The target is a HEPN domain-containing protein: MIKEFQYYINNNLVRKGSPDKIEAEALIKKAEGRIKFSIKTREINENTAPYIFEDIYECLREASQSLMSLKGYKPYSHEVIISFFKKFCNFEEQDVDTFNRYRILRNKTIYRGERVSSEKCKEALNFLVIFLPKIKKEFILQI

The starting nanobody, numbered sequentially along its chain, was: DVQLVESGGGLVQPGGSLRLSCAASESLDIFDTIAWYRQGPGEQRELVAVILGATVILYADSVKGRFTISRDNAKNMVYLLMSNLRPEDTAVYYCNRLFYEPWGQGTQVTVSS

This is the structural model for those sequences.
Amino acid sequence: MIKEFQYYINNNLVRKGSPDKIEAEALIKKAEGRIKFSIKTREINENTAPYIFEDIYECLREASQSLMSLKGYKPYSHEVIISFFKKFCNFEEQDVDTFNRYRILRNKTIYRGERVSSEKCKEALNFLVIFLPKIKKEFILQI
Amino acid sequence: DVQLVESGGGLVQPGGSLRLSCAASESLDIFDTIAWYRQGPGEQRELVAVILGATVILYADSVKGRFTISRDNAKNMVYLLMSNLRPEDTAVYYCNRLFYEPWGQGTQVTVSS
Repeated sequence: MIKEFQYYINNNLVRKGSPDKIEAEALIKKAEGRIKFSIKTREINENTAPYIFEDIYECLREASQSLMSLKGYKPYSHEVIISFFKKFCNFEEQDVDTFNRYRILRNKTIYRGERVSSEKCKEALNFLVIFLPKIKKEFILQI
Repeated sequence: DVQLVESGGGLVQPGGSLRLSCAASESLDIFDTIAWYRQGPGEQRELVAVILGATVILYADSVKGRFTISRDNAKNMVYLLMSNLRPEDTAVYYCNRLFYEPWGQGTQVTVSS
């Protein structure tokens, strides 16, 4: 269950420091690099889907973490990002919930060996197309 | 890497108009963030306008209402239409992907009475 943002501060799962524009820009560039050099360069099929999905998730995570860096927050867990969105951003609840479902799926692939089908990877790609521009717009408006 | 080449600068009188062009070497998509910057003599480079895909994101306060950023997908071009130009708009103008290097040569805009 996702807690209020203050819970993660109180439990040392996120740290507040100074805003870090350099780190934030680097995270955006890294996310864009995944699109150019990994996601767009491979066809999605049953063999590639687990790896392309991981890059899609990491692209969204890095872009999301860039927003946190602009406010000086350093997360120590990925679920903090969901709580950050709810407290500091105006994203639609549907988009936030969808990102959280991909976080949970990514964890299942790592800790339980769960497979990602090509269909699921294509759904994630469609979500990347929708949500990444919204994250980048938020980034641009904050600088 | 996408290469971006600026053109369309020149000498113009105060109150005049000018359209700058930014030609991209590859097709741009909804993920591409293109910005116009400018740098006056002895000044730091400053952000003027930003477009993400086909959506205008922001203008610098100093140019809001006078400058228009736009994108022509068919021509793979980004434009900066500058209207009601002032002497303080004099600068070298650069078009680039937001936060990326290297910079092109830019295009000189001079507004002089």

All structures and binding changes here were computed, not measured, and reflect how a structure prediction model judged each variant's interface.

The first design made the edit F31D in CDR1, and its predicted affinity was far lower. F31 had rested against a hydrophobic patch formed by the target's I35, L128, V129 and L132, with a backbone hydrogen bond to target K136. With aspartate there, the nanobody could not be placed reliably. A short, charged side chain would probably cover little of this patch and be costly to strip of water. The starting sequence remained the working design.

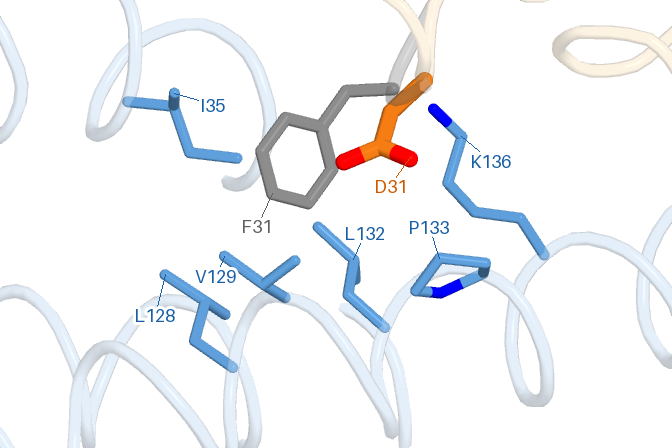
F31D beside target I35, L128, V129, L132 and K136, with the old side chain gray, the new one orange and target residues blue. Dashes in these pictures mark polar contacts in a single prediction; the text follows the consensus of the predictions, so the two can differ.

A54P, in CDR2, ranked better and became the working design. The alanine had made no consistent contact, whereas the proline lay against target V129. Nearby, binder L52 reached target I140, and binder V56 met target P133 and K137. Binder I57 lost target K137, and binder Y100 lost its hydrogen bond to target E32. Proline adds nonpolar surface and restricts the backbone, so it may have helped both directly and by settling the loop against the target helix.

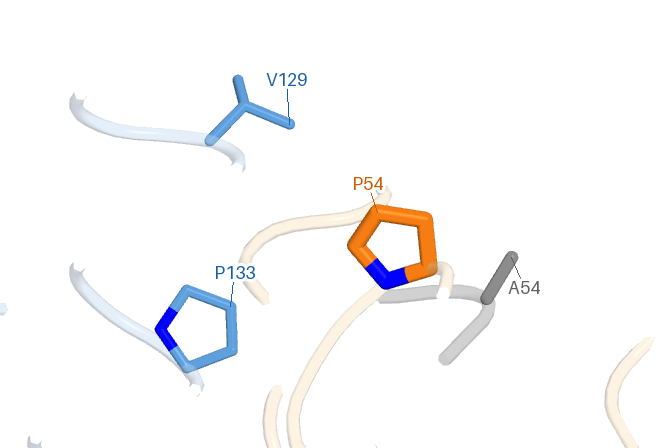
A54P near target V129 and P133, with the old binder laid onto the new pose.

With V50I, also in CDR2, predicted affinity was essentially unchanged. The valine only grazed target I140, and the isoleucine, one carbon larger, made fuller contact with it. There was evidently room for the extra bulk but little to gain from it, and the working design kept V50.

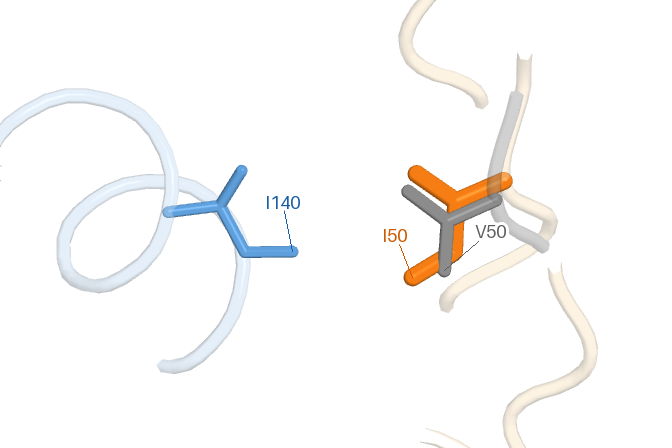
V50I next to target I140.

The CDR2 pair L52K/P54V scored far below the working design. L52 had lain across the target's P133, K136, K137 and I140, and P54 against target V129, but the variant had no dependable binding mode. A lysine at 52 would bring positive charge close to two target lysines, while valine at 54 would release the proline's hold on the backbone. Either could have been responsible, and neither was kept.

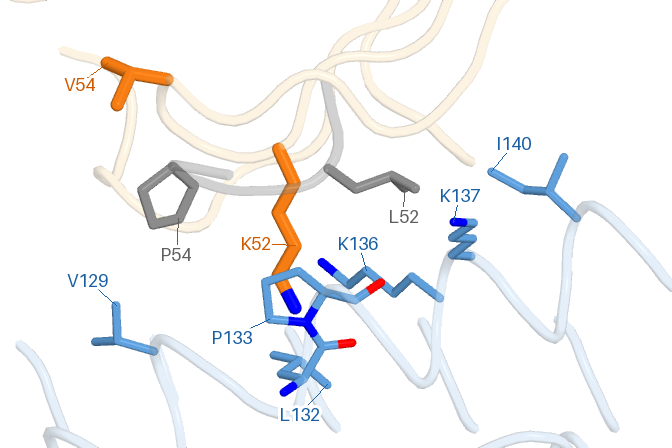
L52K/P54V laid onto the earlier design's pose, with target V129, P133, K136, K137 and I140.

In CDR3, F99R was disfavored by the calculation. The phenylalanine had contacted target I28 and F139 and made a backbone hydrogen bond to target K29. Arginine instead formed a salt bridge with target E25 and leaned on target I143, while binder Y100 regained its hydrogen bond to target E32. The new polar interactions apparently did not repay what was lost, as often happens with salt bridges exposed to water, so F99 stayed.

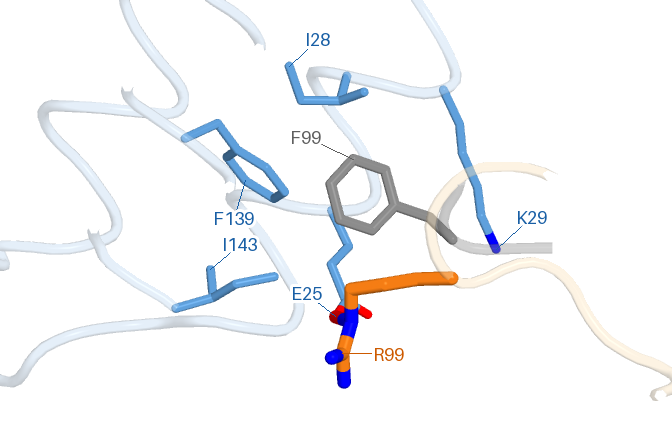
F99R among target E25, I28, K29, F139 and I143.

F31V/V56Y, spanning CDR1 and CDR2, ranked far worse and was dropped. In the working design, F31 touched target I35, K40, L128 and V129, and V56 touched target P133 and K137. No convincing complex emerged for the variant. Valine probably fell short of the surface the ring had covered, and tyrosine may have crowded CDR2, although this design could not separate the two effects.

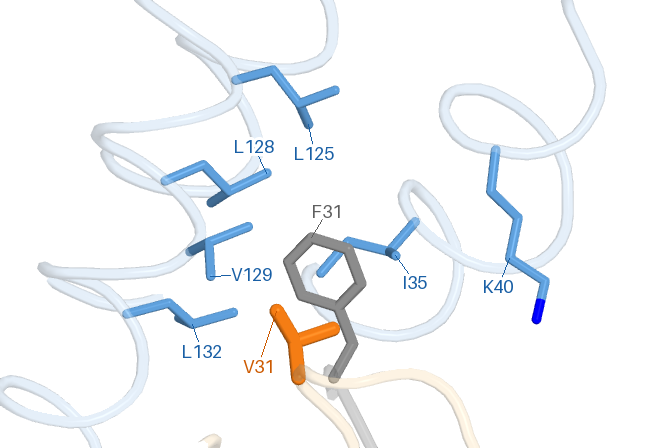
F31V with target I35, K40, L125, L128, V129 and L132.

Predicted affinity for F31Y/T33V, both in CDR1, was far lower, and the working design stood. The model could not settle on a placement, leaving no new contacts to inspect. Tyrosine kept the ring at 31 but added a hydroxyl that may not suit the patch around target I35 and L128. Valine resembles threonine in shape but lacks the hydroxyl needed for T33's hydrogen bond to target K136. The penalty could have come from either edit or both.

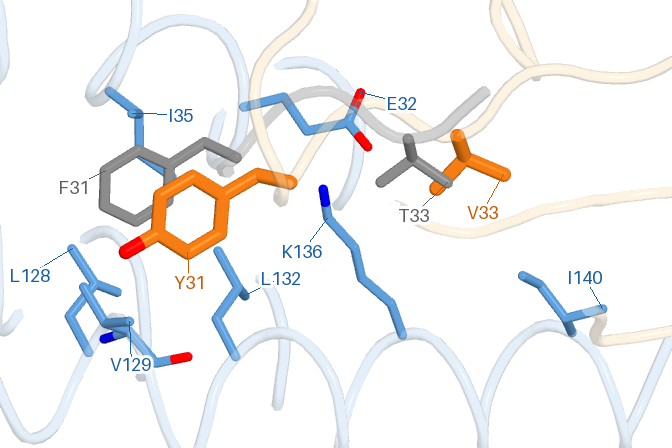
F31Y/T33V near target E32, I35, L128, V129 and K136.

G53L, in CDR2, was expected to hurt binding. The glycine had only brushed target P133, and leucine made proper contact with it, but its neighbors paid for this: binder L52 lost target K137, binder P54 lost target V129, and binder V56 lost target P133. The added bulk, or the loss of glycine's backbone freedom, seems to have shifted the loop. G53 was retained.

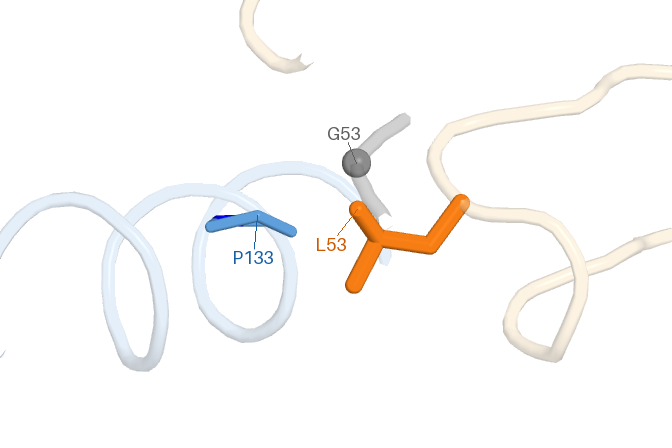
G53L beside target P133.

The CDR1 pair I30V/T33D scored above the working design and replaced it. Valine at 30 kept the contact isoleucine had made with target V129. At 33, the hydrogen bond to target K136 became a salt bridge, with the aspartate also nestling against that lysine. This came despite the nearby negative charge of target E32, the loss of binder D29's packing against target K40, and the loss of binder F99's backbone hydrogen bond to target K29. The new charge pair is a plausible source of the gain, but neither edit was tested alone.

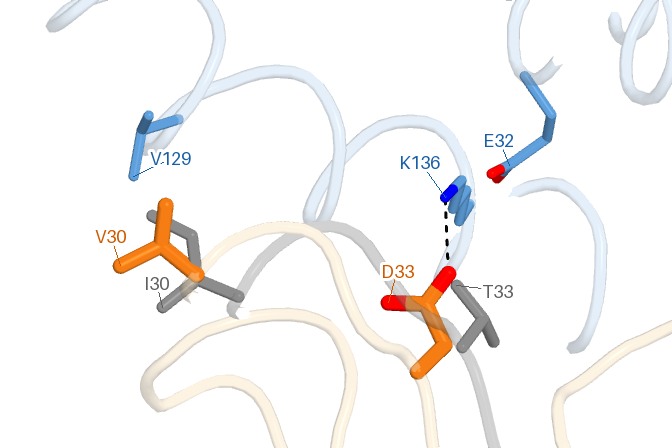
I30V/T33D with target E32, V129 and K136.

V30F/G53T, in CDR1 and CDR2, was strongly disfavored by the calculation and was not kept. Phenylalanine at 30 still met target V129 and found no new partner, while threonine at 53 pressed against target P133. As with G53L, binder P54 came away from target V129 and binder V56 from target P133, and here binder L58 also lost target L141. The repeated pattern suggests that a side chain at 53 unseats CDR2, though the ring at 30 may have added to the cost.

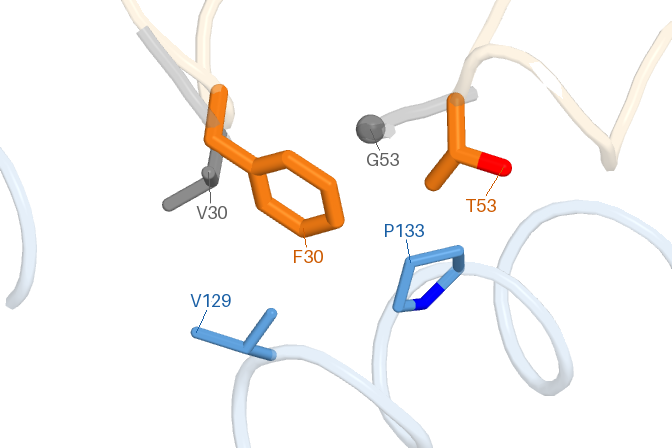
V30F/G53T near target V129 and P133.

D29E, in CDR1, ranked worse, so D29 stayed. Both acids formed a salt bridge with target K40, and binder F31 even gained a contact with target L125. The contacts did not explain this result, though the longer glutamate may have given up more freedom to make the same bridge.

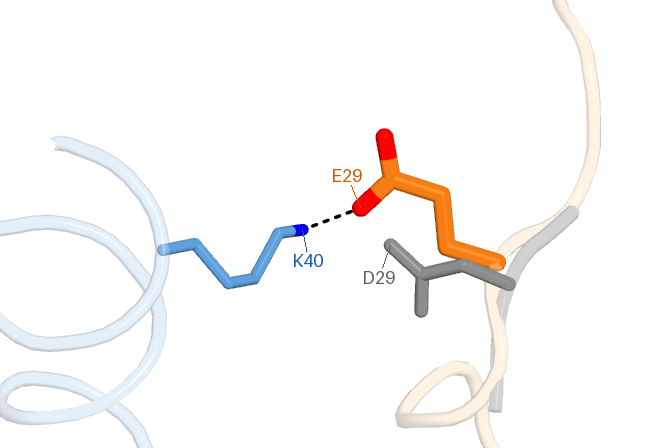
D29E next to target K40.

F99Y, in CDR3, scored level with the working design and was not adopted. Where phenylalanine had sat against target I28 and F139, tyrosine only skimmed target F139, I140 and I143. The salt bridge between binder D1, in the framework, and target K36 also disappeared. That these losses cost so little suggests that neither the bridge nor the exact seating of the ring was critical.

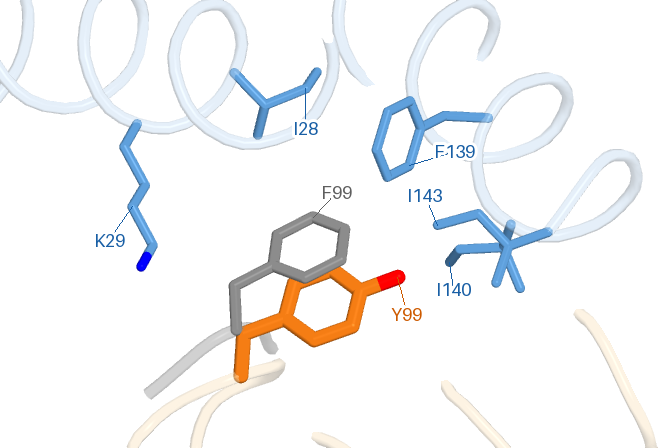
F99Y among target I28, K29, F139, I140 and I143.

At the same position, F99L left predicted affinity about where it was. Leucine preserved the contacts with target I28 and F139 and added one with target E25. Taken with the tyrosine and arginine results, this implied that a sizeable, uncharged side chain was enough here, aromatic or not. The working design kept F99.

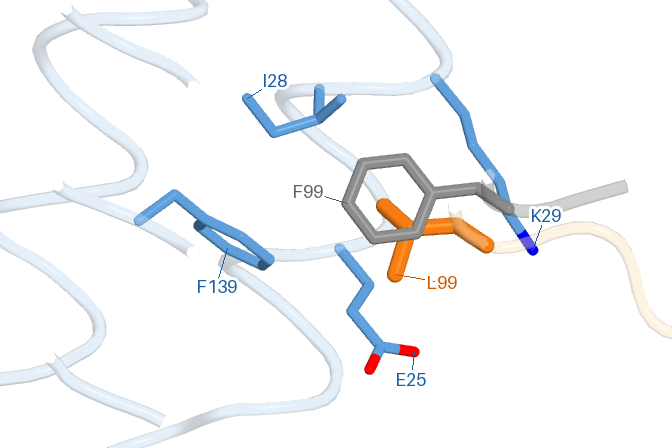
F99L with target E25, I28, K29 and F139.

F31V, this time on its own, ranked far worse and was discarded. The ring's contacts with target I35, K40, L128 and V129 gave way to a complex too uncertain to interpret. This edit was therefore enough to cause a large drop without V56Y. Being hydrophobic did not suffice at 31, where the patch seems also to need the reach and broad face of phenylalanine.

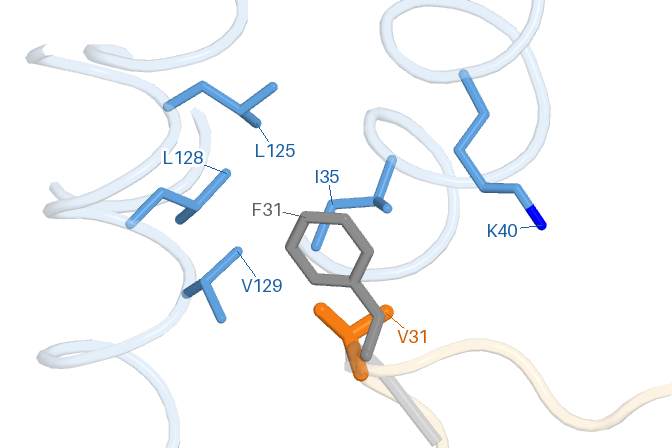
F31V beside target I35, K40, L125, L128 and V129.

D33E/V50S, in CDR1 and CDR2, was expected to hurt binding severely. D33 had paired with target K136, and V50 had lightly touched target I140, but the variant found no reliable position on the target. The longer glutamate might have misplaced its charge between target K136 and E32, while serine might have removed nonpolar support beneath CDR2. Their shares could not be told apart, and both were set aside.

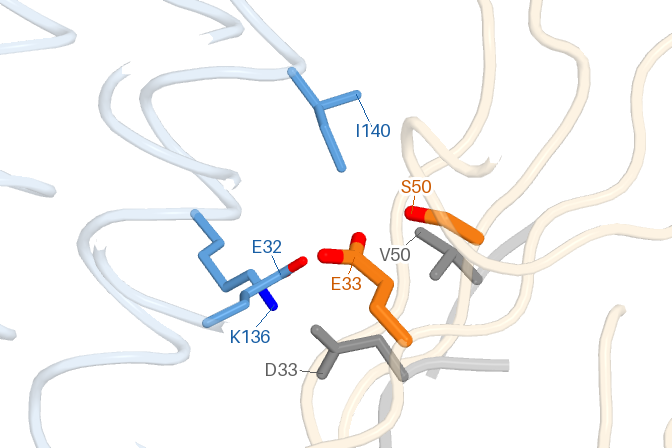
D33E/V50S near target E32, K136 and I140.

L98P, in CDR3, gave higher predicted affinity and was carried into the working design. The leucine had rested on target I140, whereas the proline had no lasting contact with the target, so the contacts did not account for the gain. One possibility is that proline held this short loop in a suitable shape, while binder L52 and L58 continued to cover target I140.

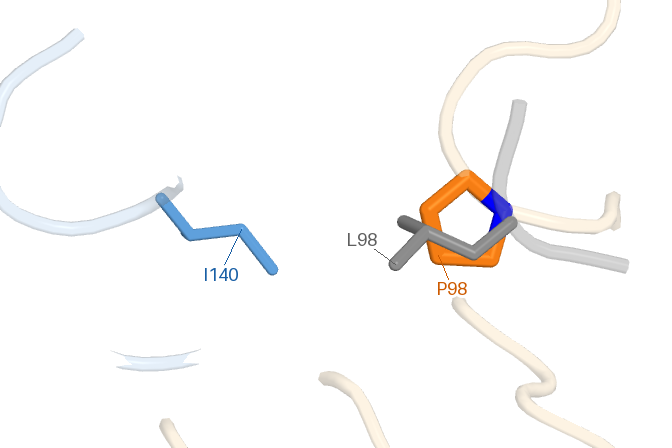
L98P next to target I140.

In CDR2, L52F scored below the working design, which kept its leucine. Phenylalanine met the same target residues, P133, K136, K137 and I140. Binder I57 gained a backbone hydrogen bond to target K137 and binder F99 reached target I140, but binder P54 lost target V129. That contact had also gone in both designs that replaced G53, so the larger ring may similarly have disturbed the loop's fit.

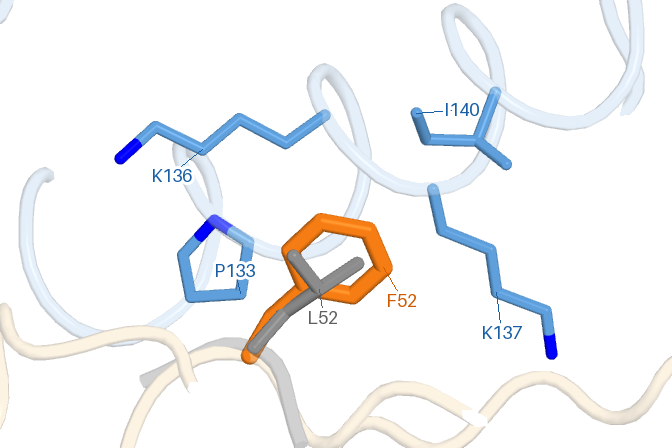
L52F among target P133, K136, K137 and I140.

F31D, now made in the current working design, was heavily disfavored by the calculation and was not kept. F31 had been in contact with target I35, K40, L125, L128 and V129, and aspartate again left the nanobody without a trustworthy placement. The gains made elsewhere had apparently not relieved its dependence on this ring.

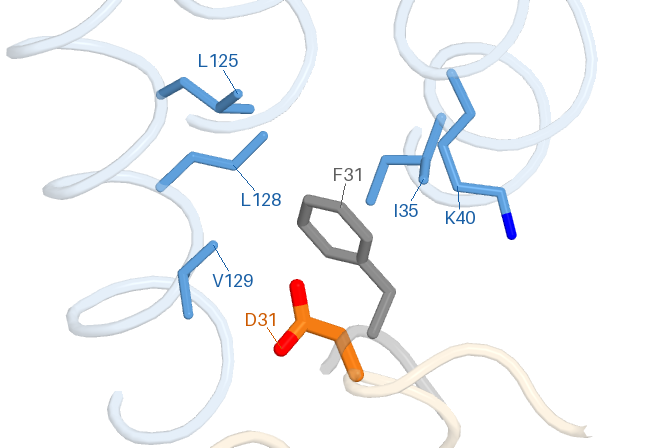
F31D laid onto the earlier design's pose, with target I35, K40, L125, L128 and V129.

The best design overall carried I30V/T33D/A54P/L98P, ranked far better than the start and had a confidently predicted interface. Its sequence was: DVQLVESGGGLVQPGGSLRLSCAASESLDVFDDIAWYRQGPGEQRELVAVILGPTVILYADSVKGRFTISRDNAKNMVYLLMSNLRPEDTAVYYCNRPFYEPWGQGTQVTVSS

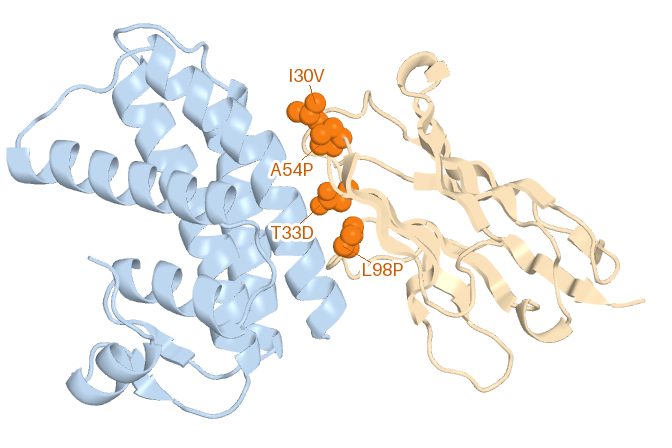
The whole final complex, with the target pale blue, the binder pale orange and the side chains of I30V/T33D/A54P/L98P as orange spheres.

Against this target, the predictions favor above all a phenylalanine at binder position 31, covering the hydrophobic patch of target I35, L125, L128 and V129. Every design that replaced it ranked far worse. Around it they favor short acids facing lysines, with binder D29 at target K40 and binder D33 at target K136, the latter favored together with a valine at 30. In CDR2 they favor a closely fitting nonpolar surface, with leucine at 52, glycine at 53 and proline at 54, supported by V56 and L58, along the target stretch from V129 to L141. In CDR3 they favor proline at 98 and accept phenylalanine, leucine or tyrosine at 99, near target F139.

The predictions argue against a small or charged residue at 31, a longer acid at 29, arginine at 99 and added bulk at 52 or 53. Lysine at 52 and glutamate at 33 are also suspect, though each was seen only alongside another edit. They gave little reward for a new contact as such, particularly when it came at the expense of the fit of CDR2 against the target.